Client: The target is a CRM domain-containing protein from a Gammaproteobacteria bacterium: MHLSNADKKRFRTIGHKLNPVVIIAQKGLTENIRKEIERALTKQEVIKIKLITCSREDKKAMTEFICGKFGAQCIQSIGHMILLYRSSQKAEPRSS

The starting nanobody, numbered sequentially, is: QVQLQESGGGLVQAGGSLRLSCVASGRISSSAMDVWFRQAPGKERKFVAAIQGNQASYAESVKGRFTISRDNAKNTVHLQMNSLKPEDTAVYYCHSANYPPSPAYWGKGTQVTVSS

Folding the sequences together gives this model.
């Protein structure tokens, strides 16, 4: 789903006041961190992650990797912080 | 200390395929992520694909056409590029993204040219 420029601006304003839900550093994207990110995105459409990397290119690569894994979009990247957006939807249980 | 060497670039007609390889000459952290970037003339270097463990992620412009994979026995990362388009023309760089204090590594790049 494409996020409009107006929506991006609105979510960035909300994100400015957020605390990071996790810090990703030398251990990378661990299973515990993965679970915390998924939990946070289930509750909130916008979350902040602190991402400590060696370079701007590393931050970009790690950000793209994280976005792909969680089905999220990076709407801001400043310093060691990224804001992720994912549309909030109630999980539909599988029919059986 | 770790050197990355790309290979497999070249000239190919649109619709064709190429397979890039990147060989690492030393030990890379188990937390590192192998990444392909590309840079077209006059443009910023852009993310193409990344792999960490058995998990891969792709730029939207290449999803469904490119596949990244890793051969741990040969310490090699591959990028299989199918259905190539002229807009895929770029220098492709292999990169090992990492976290402090472990350093990140870059290859020298391999040219891919897709003619129409």
């Amino acid at each position: 789903m494409h996020l409009s420029n107006a929506d991006k601006k609105r979510f960035r304003t909300i994100g400015h006041k957020l605390n990071p839900v996790v810090i990703i550093a030398q251990k990378g994207l661990t299973e515990n961190i993965r679970k915390e990110i998924e939990r946070a995105l289930t509750k909130q459409e916008v979350i902040k992650i602190k991402l400590i990397t060696c370079s701007r290119e590393d931050k970009k690569a790690m950000t793209e990797f994280i976005c792909g894994k969680f089905g999220a979009q990076c709407i801001q990247s400043i310093g060691h912080m990224i804001l992720l957006y994912r549309s909030s939807q109630k999980a539909e249980p599988r029919s059986s | 200390q770790v050197q990355l060497q790309e290979s497999g670039g070249g000239l190919v007609q649109a619709g064709g395929s190429l397979r890039l390889s990147c060989v690492a000459s030393g030990r890379i952290s188990s937390s590192a992520m192998d990444v392909w970037f590309r840079q077209a003339p006059g443009k910023e270097r852009k993310f193409v694909a990344a792999i960490q463990g058995n998990q891969a992620s792709y730029a939207e412009s290449v999803k469904g056409r490119f596949t990244i994979s890793r051969d741990n026995a040969k310490n090699t990362v591959h990028l299989q590029m199918n259905s190539l388009k002229p807009e895929d023309t770029a220098v492709y760089y292999c990169h090992s993204a990492n976290y402090p204090p472990s350093p990140a590594y870059w290859g020298k790049g391999t040219q891919v040219t897709v003619s129409s």

Consultant: All structures and binding effects here are computational predictions, with no experimental measurements behind them.

Client: What happens when the binder's CDR2 takes two swaps, glycine 53 to tyrosine and glutamine 55 to isoleucine?

Consultant: Predicted binding is improved, and this variant becomes the parent sequence. Gly53 has no steady contact, whereas Tyr53 lies against the target's Lys27, Leu29 and Thr30 and hydrogen-bonds to the Lys27 backbone. Ile55 keeps glutamine's contact with the target's Phe65 and adds Arg34 and Lys69, whose long aliphatic stems can suit a nonpolar neighbor. Either swap could be responsible.

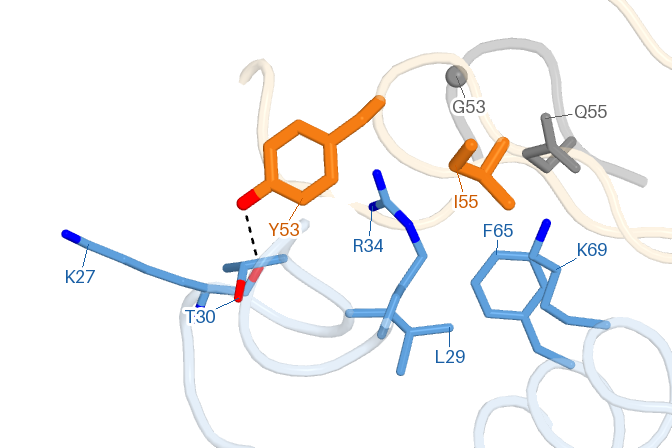
Glycine 53 to tyrosine and glutamine 55 to isoleucine near target Lys27, Leu29, Thr30, Arg34, Phe65 and Lys69, with old side chains gray, new ones orange and target residues blue. Each close-up shows one of several predicted models, with close polar atoms joined by dashes; a bond that most other predictions lack is treated as absent in the text.

Client: What about serine 57 to phenylalanine in CDR2, with tyrosine 99 to serine in CDR3?

Consultant: Predicted binding is greatly reduced, with no reliable placement of the binder. In the parent sequence, Ser57 hydrogen-bonds to the backbone of the target's Phe65 and Lys69, while Tyr99 rests against its Ala25, Gln26 and Thr53. A ring may crowd the first site, or serine may leave the second bare.

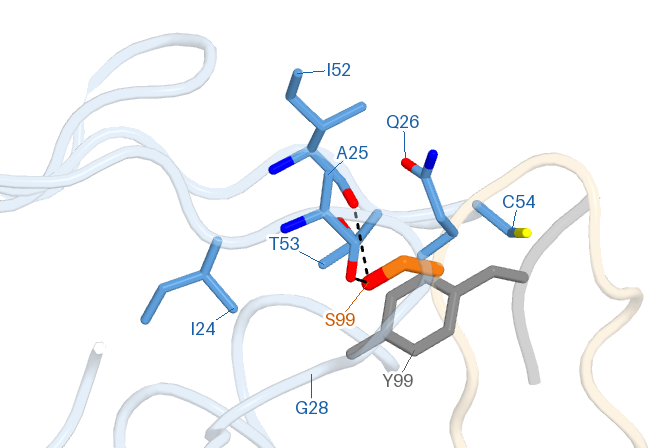
Tyrosine 99 to serine, with target Ala25, Gln26 and Thr53.

Client: And tyrosine 99 to phenylalanine, with proline 100 to alanine?

Consultant: This pair improves predicted binding, and both swaps are kept. Phe99 retains tyrosine's contacts and adds the target's Gly28 and Met62, so the hydroxyl seems dispensable. Pro100 sits against the target's Cys54, while Ala100 only skims that area. Their contributions cannot be separated.

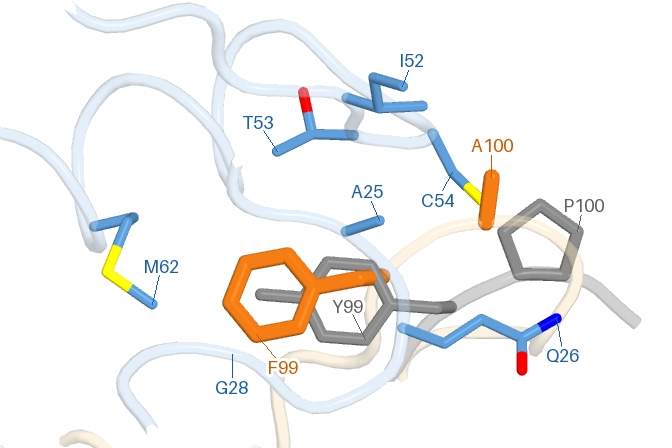
Tyrosine 99 to phenylalanine and proline 100 to alanine, with target Ala25, Gln26, Gly28, Thr53, Cys54 and Met62.

Client: How about asparagine 98 to glutamate and phenylalanine 99 to asparagine?

Consultant: Predicted binding is sharply reduced, and no dependable complex emerges. The binder's Asn98 is at the fringe of the target's Cys54 and Asp58, so glutamate might meet a like charge. Asn99 also replaces a well-contacted ring with a small polar group. Either could hurt, and the parent sequence stays.

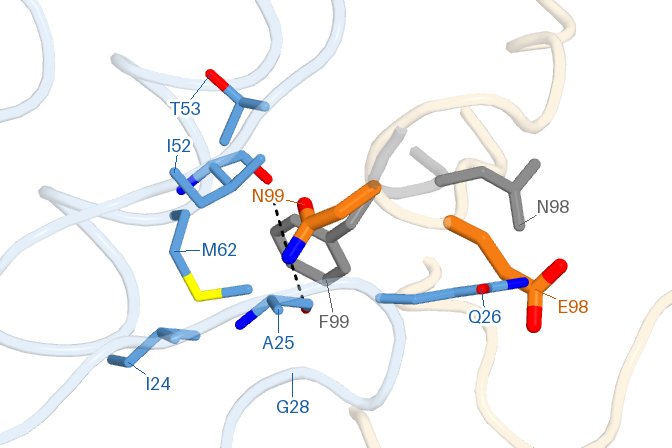
Asparagine 98 to glutamate and phenylalanine 99 to asparagine, with target Ala25, Gln26, Thr53 and Met62.

Client: What do serine 31 to proline in CDR1 and tyrosine 53 to tryptophan do?

Consultant: They greatly reduce predicted binding, leaving the binder's position uncertain. Ser31 and Tyr53 hydrogen-bond to the backbone of the target's Gln26 and Lys27, respectively. Proline cannot donate a hydrogen bond and tryptophan is bulkier than tyrosine, so either might upset the fit to this loop.

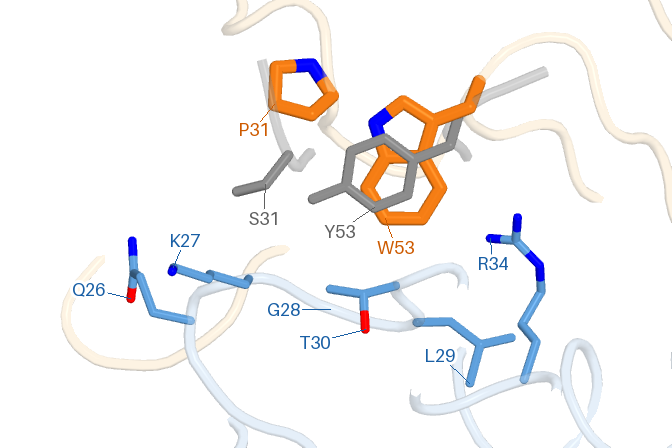
Serine 31 to proline and tyrosine 53 to tryptophan, with target Gln26, Lys27, Leu29 and Thr30.

Client: And tyrosine 53 to glutamate alone?

Consultant: Predicted binding is reduced. Glu53 forms a salt bridge with the target's Arg34, but gives up tyrosine's backbone hydrogen bond and its contacts along Lys27, Leu29 and Thr30. The charge pair apparently cannot repay that loss, so Tyr53 stays.

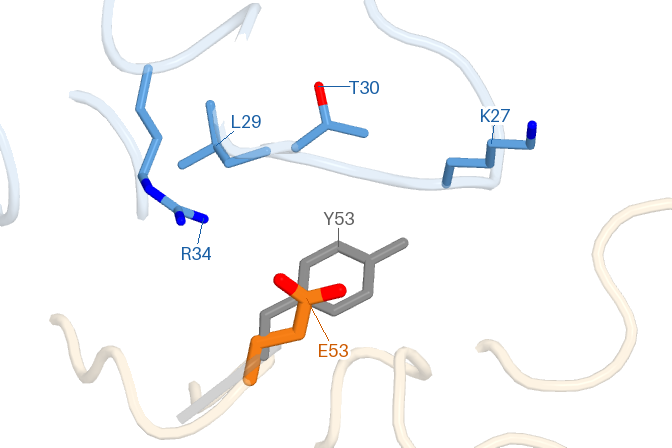
Tyrosine 53 to glutamate, with target Lys27, Leu29, Thr30 and Arg34.

Client: What about histidine 95 to phenylalanine in CDR3?

Consultant: This swap reduces predicted binding and is dropped. His95 hydrogen-bonds to the target's Asp58, which phenylalanine cannot do. The new ring meets the target's Ala61 and Met62 instead, and the binder shifts, rearranging the contacts of its Met33, Phe37 and Phe47. The polar link seems worth more than the added nonpolar contact.

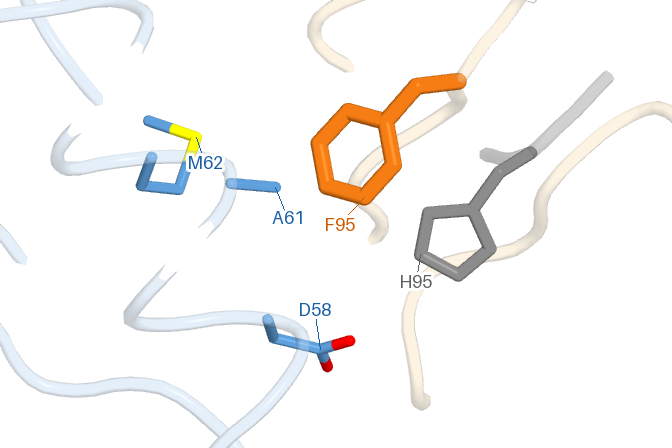
Histidine 95 to phenylalanine, with target Asp58, Ala61 and Met62.

Client: How do serine 31 to tryptophan and glutamine 52 to leucine fare?

Consultant: Predicted binding is reduced by a wide margin. Trp31 still touches the target's Lys27 but lacks serine's hydrogen bond to the Gln26 backbone. Leu52, in CDR2, keeps the target's Phe65 but loses glutamine's contact with Gly28 and its hydrogen bond to the Leu29 backbone. The binder's Tyr53 loses its backbone bond too. The target's loop seems to need polar partners, though neither swap can be singled out.

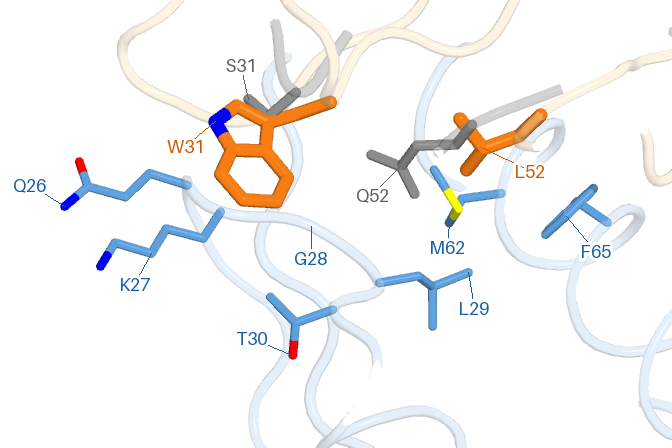
Serine 31 to tryptophan and glutamine 52 to leucine, with target Gln26, Lys27, Gly28, Leu29 and Phe65.

Client: What does serine 57 to glycine do?

Consultant: It improves predicted binding and joins the parent sequence. Serine's hydrogen bonds to the backbone of the target's Phe65 and Lys69 disappear, and Gly57 only grazes that helix. However, the binder's framework Lys63 gains a hydrogen bond to the target's Gly68 backbone. Removing the side chain may let the surfaces settle together more comfortably.

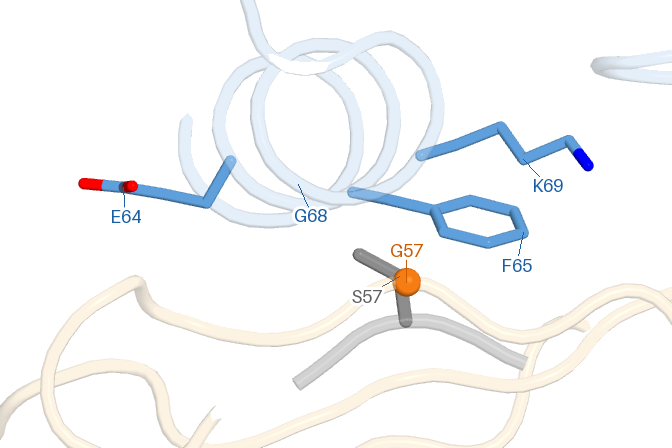
Serine 57 to glycine, with target Glu64, Phe65, Gly68 and Lys69.

Client: And tyrosine 58 to phenylalanine in CDR2?

Consultant: Predicted binding is essentially unchanged, so Tyr58 stays. Tyrosine only brushes the target's Gly68 and Lys69, and phenylalanine brushes just Gly68. The hydroxyl appears to contribute little at this edge.

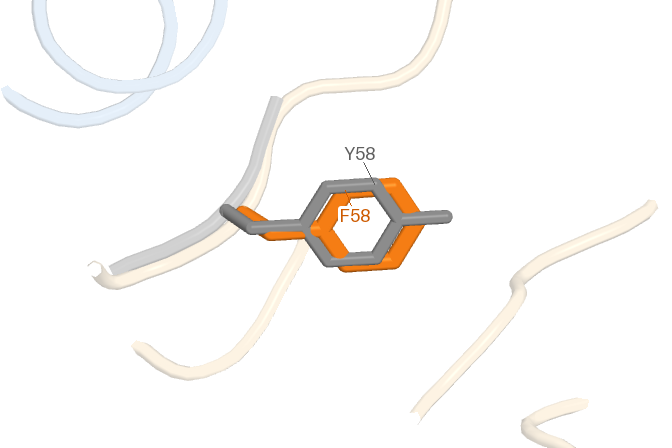
Tyrosine 58 to phenylalanine, with no target residue near enough to draw.

Client: What about histidine 95 to valine?

Consultant: The reduction in predicted binding is large, and no trustworthy arrangement is found. Like phenylalanine, valine cannot hydrogen-bond to the target's Asp58. It is also much smaller, so it may offer little contact in exchange. The binder keeps His95.

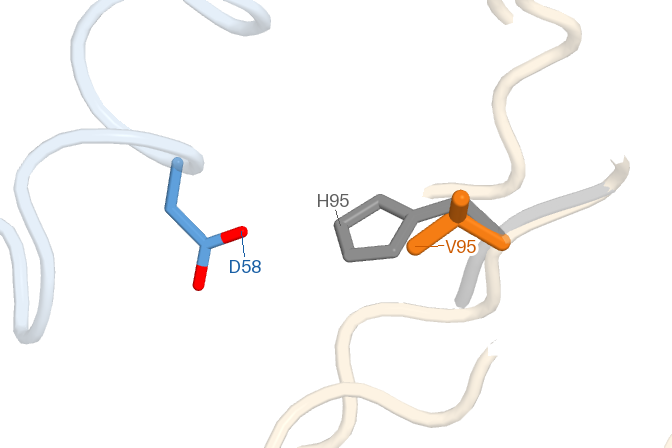
Histidine 95 to valine, overlaid on the parent sequence's pose, with target Asp58.

Client: How does phenylalanine 99 to proline turn out?

Consultant: Predicted binding is improved, and Pro99 is carried forward. Phe99 touches the target's Gln26, Thr53, Asp58 and Met62, whereas proline keeps only Gln26. The binder's Ile55 gains the target's Leu29, but its Gln52 and Trp106 each lose an interaction. The contacts do not explain the gain; proline might hold CDR3 in a favorable shape.

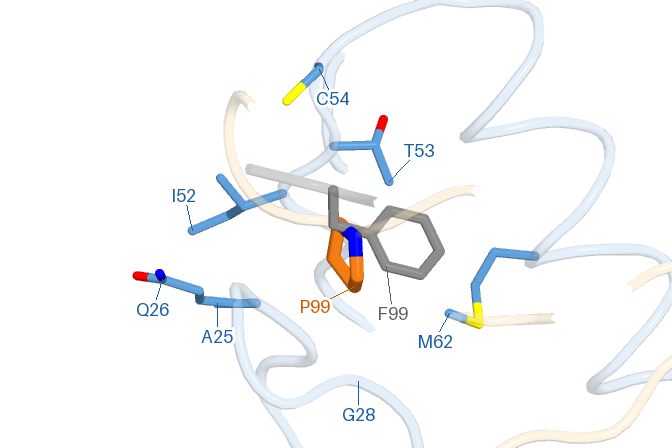
Phenylalanine 99 to proline, with target Gln26, Thr53 and Met62.

Client: And alanine 50 to proline in CDR2?

Consultant: Here predicted binding is strongly reduced, and the binder has no convincing placement. Ala50 fits against the target's Phe65 from the strand leading into the loop. Proline removes a backbone hydrogen-bond donor and may distort that strand, so alanine is retained.

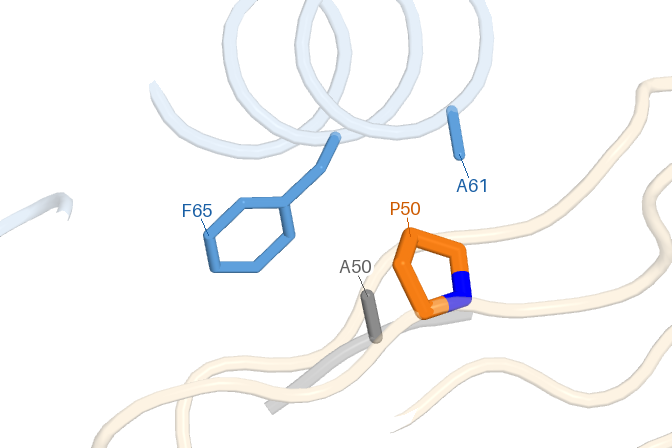
Alanine 50 to proline, with target Ala61 and Phe65.

Client: What happens with isoleucine 55 to leucine?

Consultant: Predicted binding is reduced, so isoleucine stays. Ile55 touches the target's Leu29, Arg34, Phe65 and Lys69, while leucine loses the last two. The side chains are the same size, which suggests that isoleucine's branch near the backbone better fits the space between these residues.

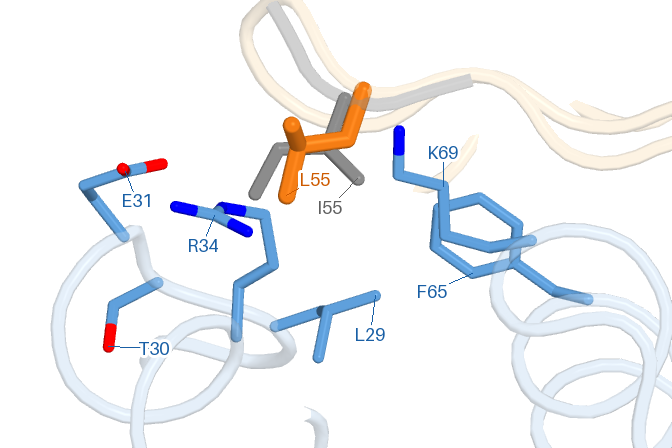
Isoleucine 55 to leucine, with target Leu29, Arg34, Phe65 and Lys69.

Client: What about alanine 56 to threonine in CDR2?

Consultant: That leaves predicted binding about the same, and the swap is not kept. Both residues make only glancing contact with the target's Phe65 and Lys69, so the added hydroxyl and methyl probably have little to engage.

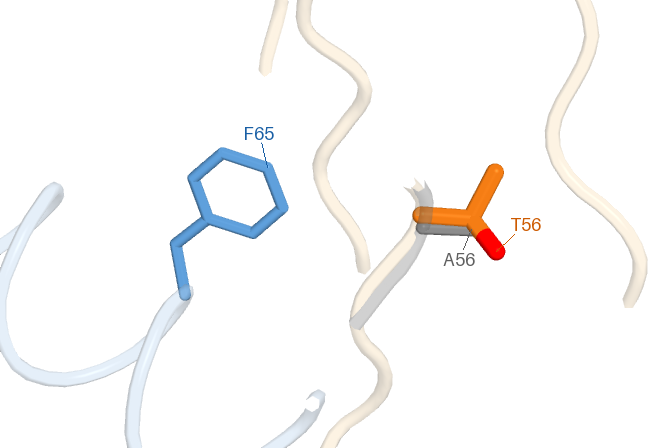
Alanine 56 to threonine, with target Phe65.

Client: And isoleucine 51 to phenylalanine in CDR2?

Consultant: The result is reduced predicted binding, and Ile51 remains. Either side chain hardly reaches the target's Phe65, but the binder's neighboring Gln52 loses contact with the target's Gly28. The effect may be indirect, with the larger ring disturbing the loop's support.

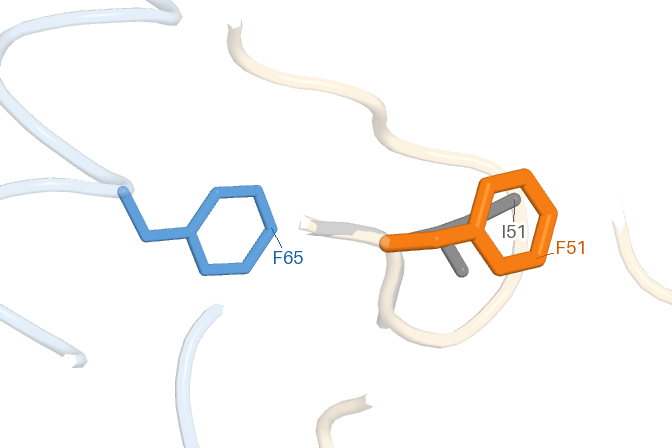
Isoleucine 51 to phenylalanine, with target Phe65.

Client: Which design is best overall?

Consultant: It is the variant carrying Tyr53, Ile55, Gly57, Pro99 and Ala100. Its predicted binding is greatly improved over the start, and its interface is modelled with confidence: QVQLQESGGGLVQAGGSLRLSCVASGRISSSAMDVWFRQAPGKERKFVAAIQYNIAGYAESVKGRFTISRDNAKNTVHLQMNSLKPEDTAVYYCHSANPAPSPAYWGKGTQVTVSS

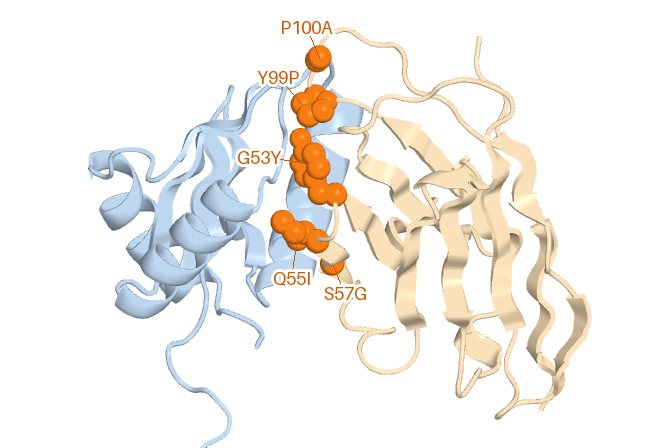
The final complex, with the target pale blue, the binder pale orange and side chains differing from the start as orange spheres.

Client: What does this target want from a binder?

Consultant: The predictions favor close-fitting cover for the target's helical face around Phe65, supplied by the binder's Met33, Phe47, Ala50, Gln52 and Ile55. At position 55, isoleucine suits better than leucine. The target's loop from Lys27 to Thr30 favors partners that both lie against it and hydrogen-bond to its backbone, as the binder's Gln52 and Tyr53 do.

Elsewhere on the binder, the predictions favor glycine at 57, with Lys63 reaching the target's Gly68 backbone, and compact proline at 99, beside the target's Gln26. Histidine is preferred at 95, although its bond to the target's Asp58 is not among the final design's main contacts. Binder positions 56 and 58 tolerate the modest swaps tried.

The swaps to avoid are glutamate at 53, phenylalanine or valine at 95, proline at 50 and phenylalanine at 51. Replacing Ser31 or Gln52, placing bulkier rings at 53 or 57, and putting glutamate at 98 or small polar residues at 99 also look risky, though that evidence comes only from paired swaps.